Editing a minibinder against a NIPSNAP domain-containing protein

The target was a NIPSNAP domain-containing protein from Comamonadaceae, possibly a single domain of it. Its site combined helices with neighbouring strands, offering hydrophobic patches, several arginines and strand backbone open to hydrogen bonding. All structures and outcomes here were computed, with binding judged by a predicted score rather than by experiment.

Target sequence: MLFEMRTYQLPPSRLKDYLAIYAEKGKSLQCDVLGHLAGCYTTEVGDLNQVIFIWGFSSFEDRMRRRAALADLPAWQAYVAEVAPLFIRQESRLLMPAPFIEA

Starting binder, 81 residues: MIVFRLPKSPRARRAIRRAIRRVRSDPRLSRVVRIRFSEDDDIYEVVLEYDGPAADIASVLEIFFNIFNDEDLDVRFTDPI

Modelled complex:
Amino acid sequence: MLFEMRTYQLPPSRLKDYLAIYAEKGKSLQCDVLGHLAGCYTTEVGDLNQVIFIWGFSSFEDRMRRRAALADLPAWQAYVAEVAPLFIRQESRLLMPAPFIEA
Amino acid sequence: MIVFRLPKSPRARRAIRRAIRRVRSDPRLSRVVRIRFSEDDDIYEVVLEYDGPAADIASVLEIFFNIFNDEDLDVRFTDPI
């Protein structure tokens, strides 16, 4: 089991706009294709105006297959074209569950 | 495409070169990825442009991740939204 934490930085006045666009146009499409959204958060204290997604995958291969399938969808491409100008930066971390964590 | 960015150090440079050599020594993997290695004043940058079976692309990623992890190297990682 592999997890990916994706962090997106938005300009201060644009976080709510992004969240609305994701909720309307991105969420169900992305969740259907990637399969396992383990969490989605905004920062309350710390580095503000970030959205953090945690996705679960069965393997690196599963991650690559699902993200390629997502990238090929015209609806996803249209969504990306709308939101990409909002992002200041993005970062990913690939995570493994700690050995003492139960399923 | 995937981009790795690492703070410059001799250990990071050796790790990057070792990962690239391992990928290029395997015709199955070298066929599915083009690798560009560059640097500025403070950072090494490695760009992976790939096209091919998900299993082969995953193997390329695992080579890089495993080498970076074995060398205890911090890396920033980005790819398409």

The binder's third helix lay against target F60, E61, M64 and R65. In its fourth strand, F77 formed a backbone hydrogen bond with target S92. In its tail, D79 made salt bridges with target R6, R63 and R67, while I81 nestled among hydrophobic side chains. Each step was built on and compared with the reference, the best design so far, initially this one.

The first step, E71→S in the third helix, left the design about level by the score. Neither side chain held a steady contact with the target, which probably explains the indifference, although a few contacts shifted elsewhere. The edit was not kept.

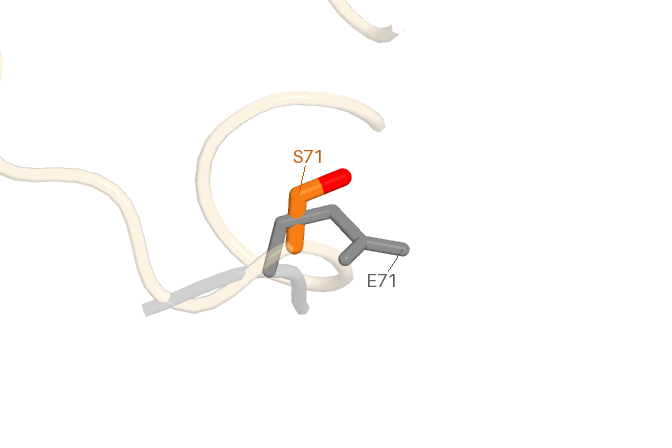
Binder edit E71→S, with the old side chain gray and the new one orange; target residues, blue in close-ups, are too distant to appear here. These views use one predicted model apiece and draw its polar contacts as dashes; the text counts only contacts that most of the models share.

R76→D, in the fourth strand, was inferior by the score. The arginine had only grazed target E91, and the aspartate made no lasting contact. Placing a negative charge near that glutamate may have been unfavorable.

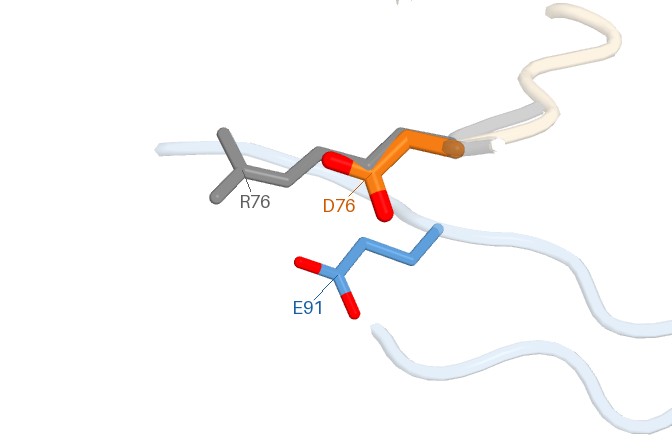
Binder edit R76→D beside target E91.

A54→Y and A58→L in the third helix, with P80→E in the tail, scored about the same as the reference and were set aside. Where A54 had touched target M64 and R65, the tyrosine hydrogen-bonded to target R63 and lay against R67, A68 and A71. Position 58 moved from target F60 and E61 to M64, and position 80 kept its backbone bond to target R6 but lost the one to R67. Gains and losses may have cancelled.

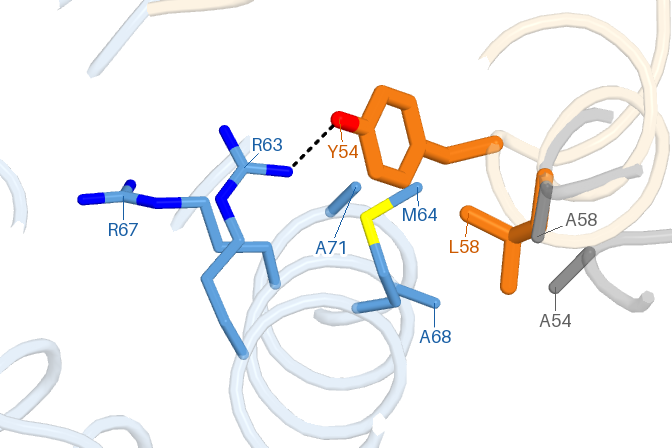
Binder edits A54→Y and A58→L with target R63, M64, R67, A68 and A71, the old binder overlaid on the new pose.

At the binder's C terminus, I81→Q proved inferior by the score. Isoleucine had rested against target Y8, V80, A84 and F87, with its backbone bonded to target R67. Glutamine merely brushed target R6, R67, A71 and W76, suggesting that a polar amide was a poor match for the hydrophobic pocket.

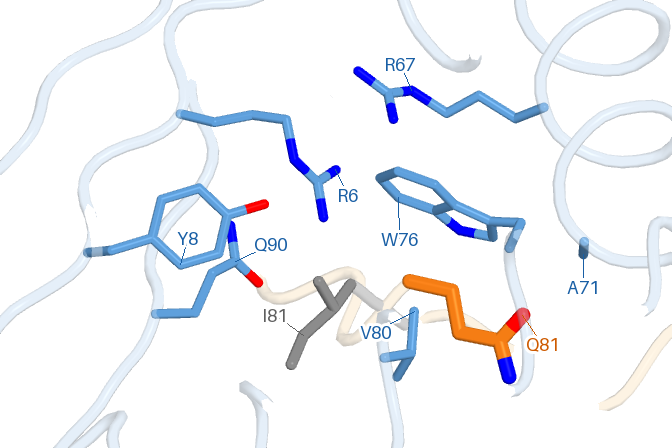
Binder edit I81→Q among target R6, Y8, R67, A71, W76, V80 and Q90.

The next step joined A54→S and F65→R in the third helix with F77→N in the fourth strand, and was far inferior by the score. No reliable pose emerged, so new contacts could not be read. The phenylalanines had covered target F60, S92 and L94, and making both polar plausibly removed much hydrophobic packing, though the step could not apportion blame.

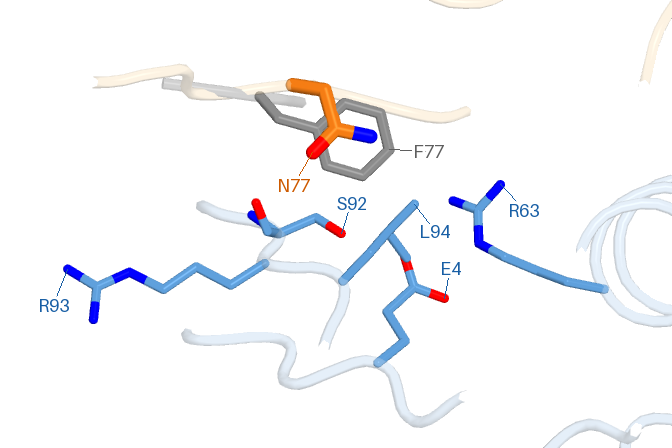
Binder edit F77→N with target E4, R63, S92, R93 and L94.

A55→N, in the third helix, gave a design inferior to the reference. Asparagine touched target E61 just as alanine had, and binder I2 gained a contact with target M64. These contacts did not explain the decline.

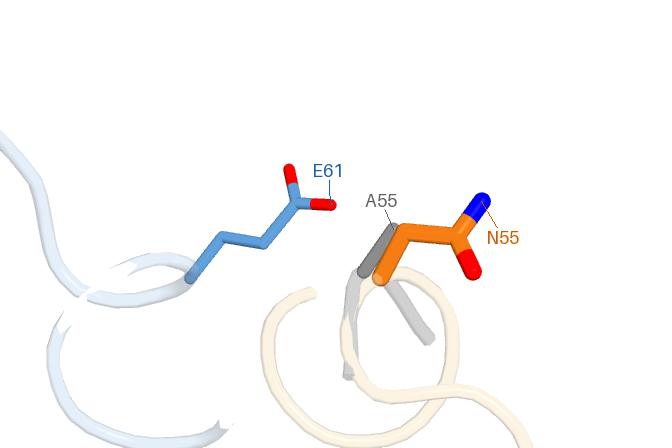
Binder edit A55→N beside target E61.

On its own, F65→R was inferior by the score. Phenylalanine had spanned target F60 and L94, whereas arginine retained only F60; binder I2 again reached target M64. An aromatic ring probably suited this nonpolar pair better than a flexible, charged chain.

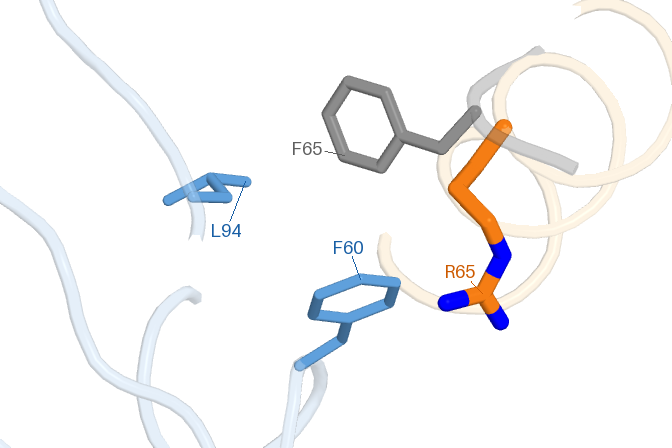
Binder edit F65→R with target F60 and L94.

The tail edit D79→N came out inferior. Aspartate had formed salt bridges with target R6, R63 and R67. Asparagine, similar in size but neutral, hydrogen-bonded to target R63 and, through its backbone, to R6 and Q90. The negative charge therefore seemed worth having, even with target E4 close by.

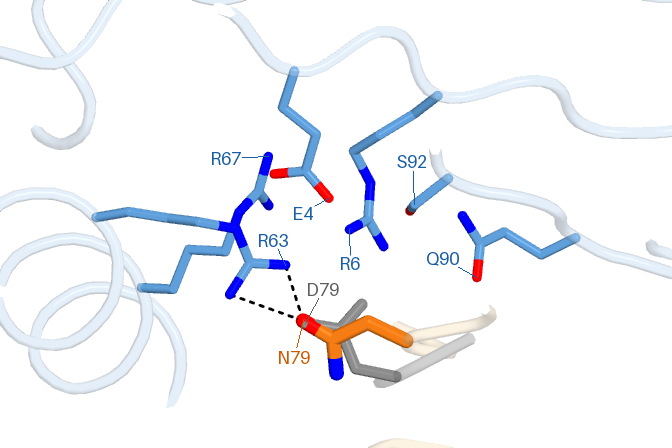
Binder edit D79→N among target E4, R6, R63, R67, Q90 and S92.

With F77→V alone, the design was far inferior by the score. Phenylalanine had lain over target S92 and L94 while pairing with the S92 backbone, but the valine variant could not be placed with confidence. Valine is hydrophobic and generally suits strands, so the size and shape of the ring were probably what mattered.

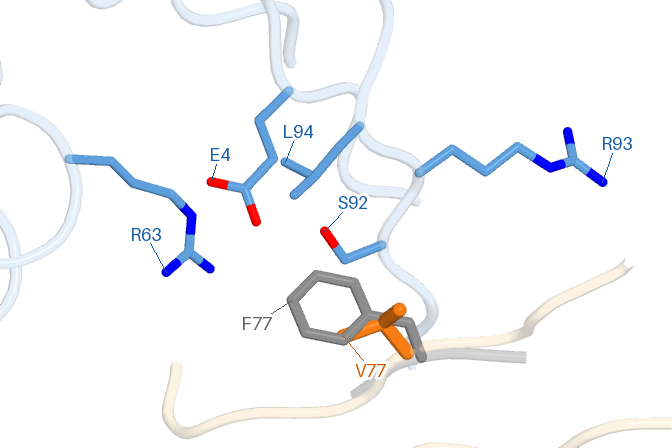
Binder edit F77→V with target E4, R63, S92, R93 and L94.

A58→G, in the third helix, was superior by the score and gave the new reference. Alanine had pressed against target F60 and E61, while glycine only skimmed them and M64. Elsewhere, binder R76 now lay against target E91, though near the like charge of R93, and binder F77 reached target E4. Glycine usually costs helix stability, but removing the methyl group may have let the binder settle differently against the target's strands.

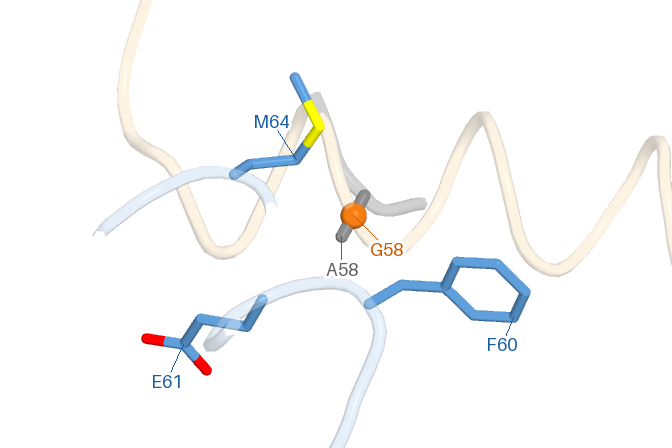
Binder edit A58→G with target F60, E61 and M64.

Combining A54→L and L61→F in the third helix with R76→L in the fourth strand made the design far inferior to this reference. The old helix residues had together contacted target F60, M64 and R65, and binder R76 had formed a salt bridge with target E91. Crowding or the lost charge could have contributed, but there was no dependable pose to show it.

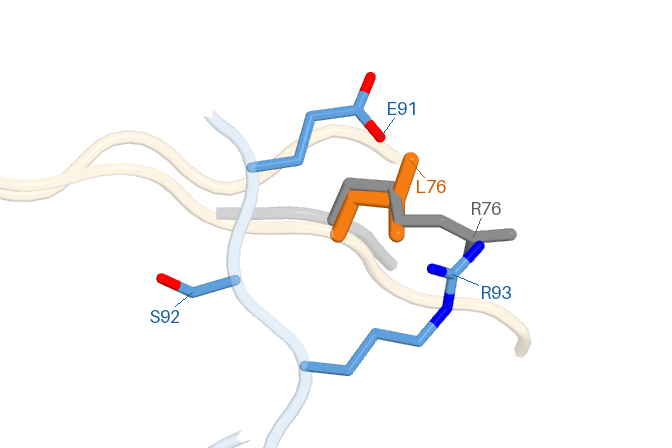
Binder edit R76→L with target E91, S92 and R93.

A54→S, together with the strand edits F77→M and T78→I, was far inferior by the score. Methionine preserved the backbone pairing with target S92 but traded target E4 and R93 for L94. Positions 54 and 78 kept only glancing contact with target M64 and Q90, respectively. Binder D79 and P80 also lost their bonds to target R67, so the disturbance extended to the tail, and new contacts along the helix evidently did not compensate.

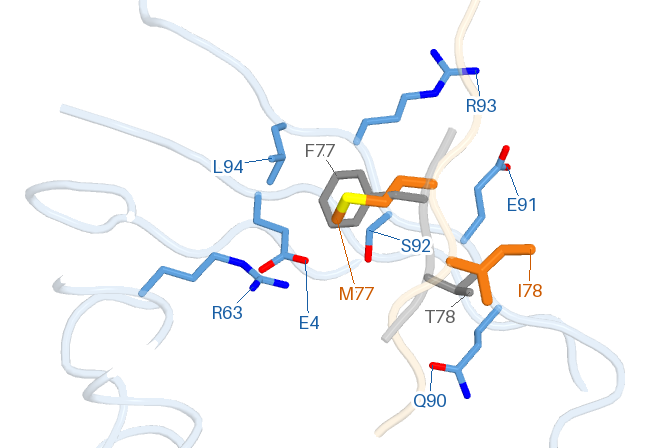
Binder edits F77→M and T78→I with target E4, R63 and Q90 through L94.

Next came A54→R and E62→V in the third helix with F77→H, a set that was far inferior by the score. Binder A54 had sat against target M64 and R65, and binder E62 against target F60. The new pose was too uncertain to interpret. An arginine near target R65 and a smaller, more polar ring at binder position 77 were both possible causes.

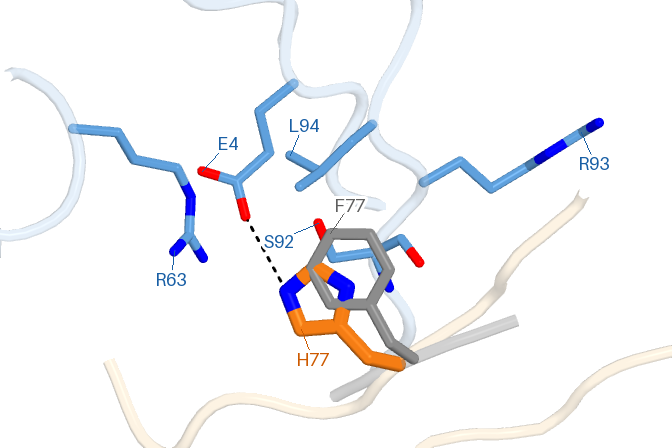
Binder edit F77→H with target E4, R63, S92, R93 and L94.

I2→Y, Y50→R and F77→L, in the first, third and fourth strands, yielded a far inferior design. Binder I2 had scarcely reached target R63, while binder Y50 had leaned on target M64. Again no trustworthy pose formed. The result fitted a need for phenylalanine at position 77 without isolating it.

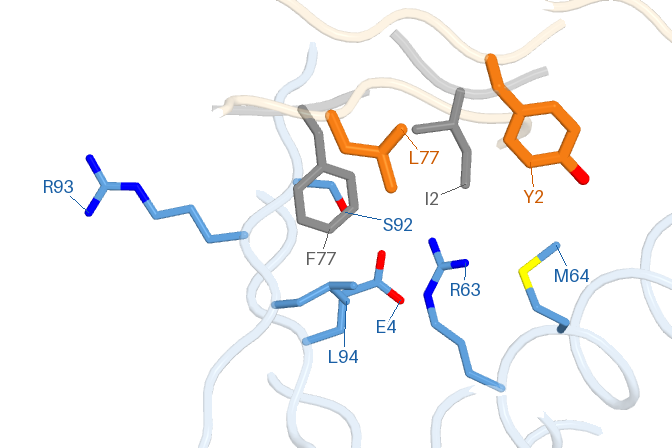
Binder edits F77→L and I2→Y with target E4, R63, M64, S92, R93 and L94.

Y50→I in the third strand, with A55→Q and E62→Q in the third helix, was far inferior by the score. Position 50 lost its hold on target M64 and position 55 on target E61, although position 62 still touched target F60. Binder L61 also parted from target F60. Thinner packing on this target helix may account for the drop.

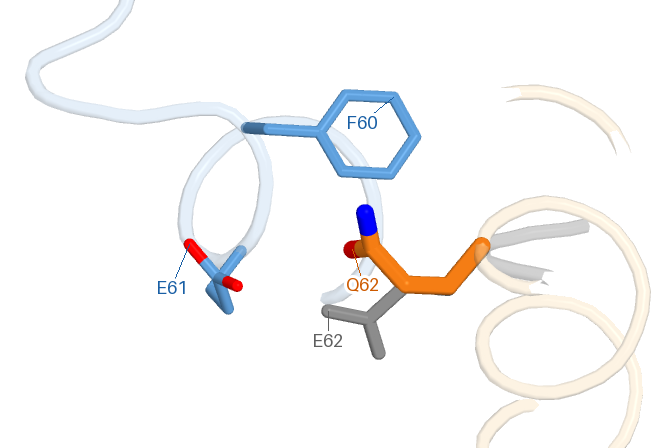
Binder edit E62→Q with target F60 and E61, the old binder overlaid on the new pose.

The tail edit I81→L was far inferior to the reference. Leucine contacted the same target residues, Y8, V80, A84 and F87, but the backbone bond to target R67 disappeared. Binder R76 lost its packing with target E91, and binder F77 exchanged target E4 and R93 for R63. The different branching may have shifted the tail and the strand before it.

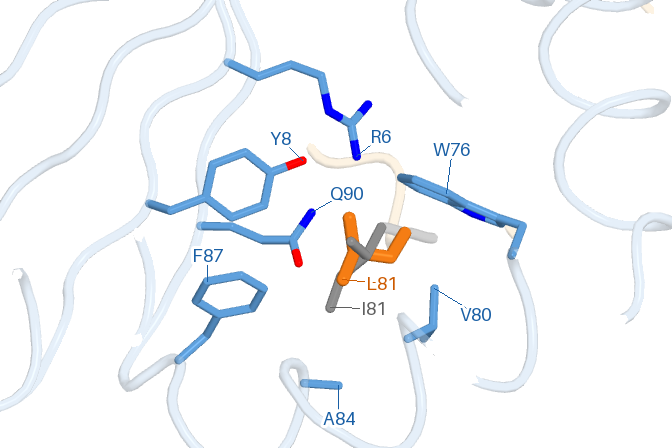
Binder edit I81→L among target R6, Y8, W76, V80, A84, F87 and Q90.

V47→T in the third strand, R76→I in the fourth and D79→E in the tail were together superior by the score, and all were kept. Position 47 had no stable target contact before or after. Binder I76 still lay against target E91 and R93, giving up a salt bridge with the former but removing a like charge near the latter.

The longer binder E79 kept salt bridges with target R63 and R67, rested against R67 and no longer sat close to target E4. Its salt bridge with target R6 gave way to a backbone hydrogen bond. Hydrogen bonding to target Q90 passed from binder position 79 to T78 and I81, while binder P80 lost its bond to target R6 and binder I81 left target Y8. Relief of charge repulsion was a plausible reason for the gain, but no single edit could be credited.

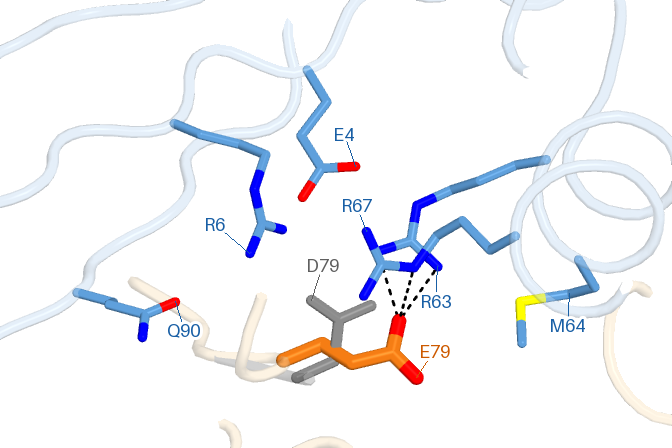
Binder edit D79→E among target E4, R6, R63, M64, R67 and Q90.

The best design thus carried V47→T, A58→G, R76→I and D79→E. It was far superior to the start by the score, and its interface was predicted with confidence.

Final binder: MIVFRLPKSPRARRAIRRAIRRVRSDPRLSRVVRIRFSEDDDIYEVTLEYDGPAADIGSVLEIFFNIFNDEDLDVIFTEPI

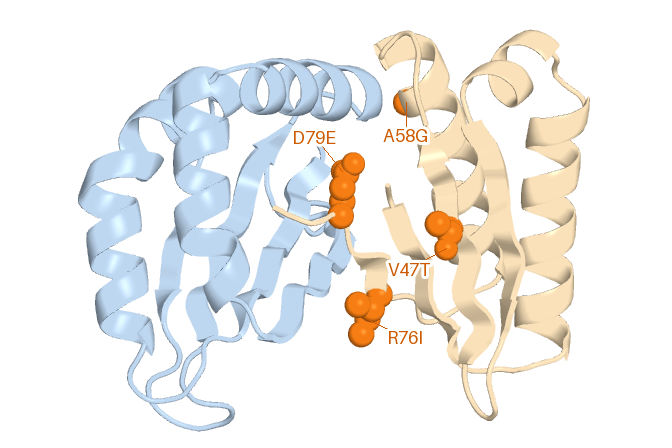
The final complex, with the target pale blue, the binder pale orange and side chains that differ from the start as orange spheres.

Against this target, the predictions favored phenylalanine at binder position 77, paired with the backbone of target S92 and lying against target E4, R93 and L94. They favored an acidic side chain at 79, facing target R63 and R67, and isoleucine at 81, against target W76, V80 and F87. Binder Y50, A54, I57, L61 and F65 supplied hydrophobic cover for target F60, M64 and L94. Glycine was preferred to alanine at 58, and alanine to asparagine at 55, while isoleucine served at 76 in combination with other edits.

The predictions disfavored aspartate at binder position 76, arginine at 65, a neutral amide at 79, and glutamine or even leucine at 81. Most consistently, they disfavored replacing binder F77: every design that did so was far inferior, although only valine was tested alone.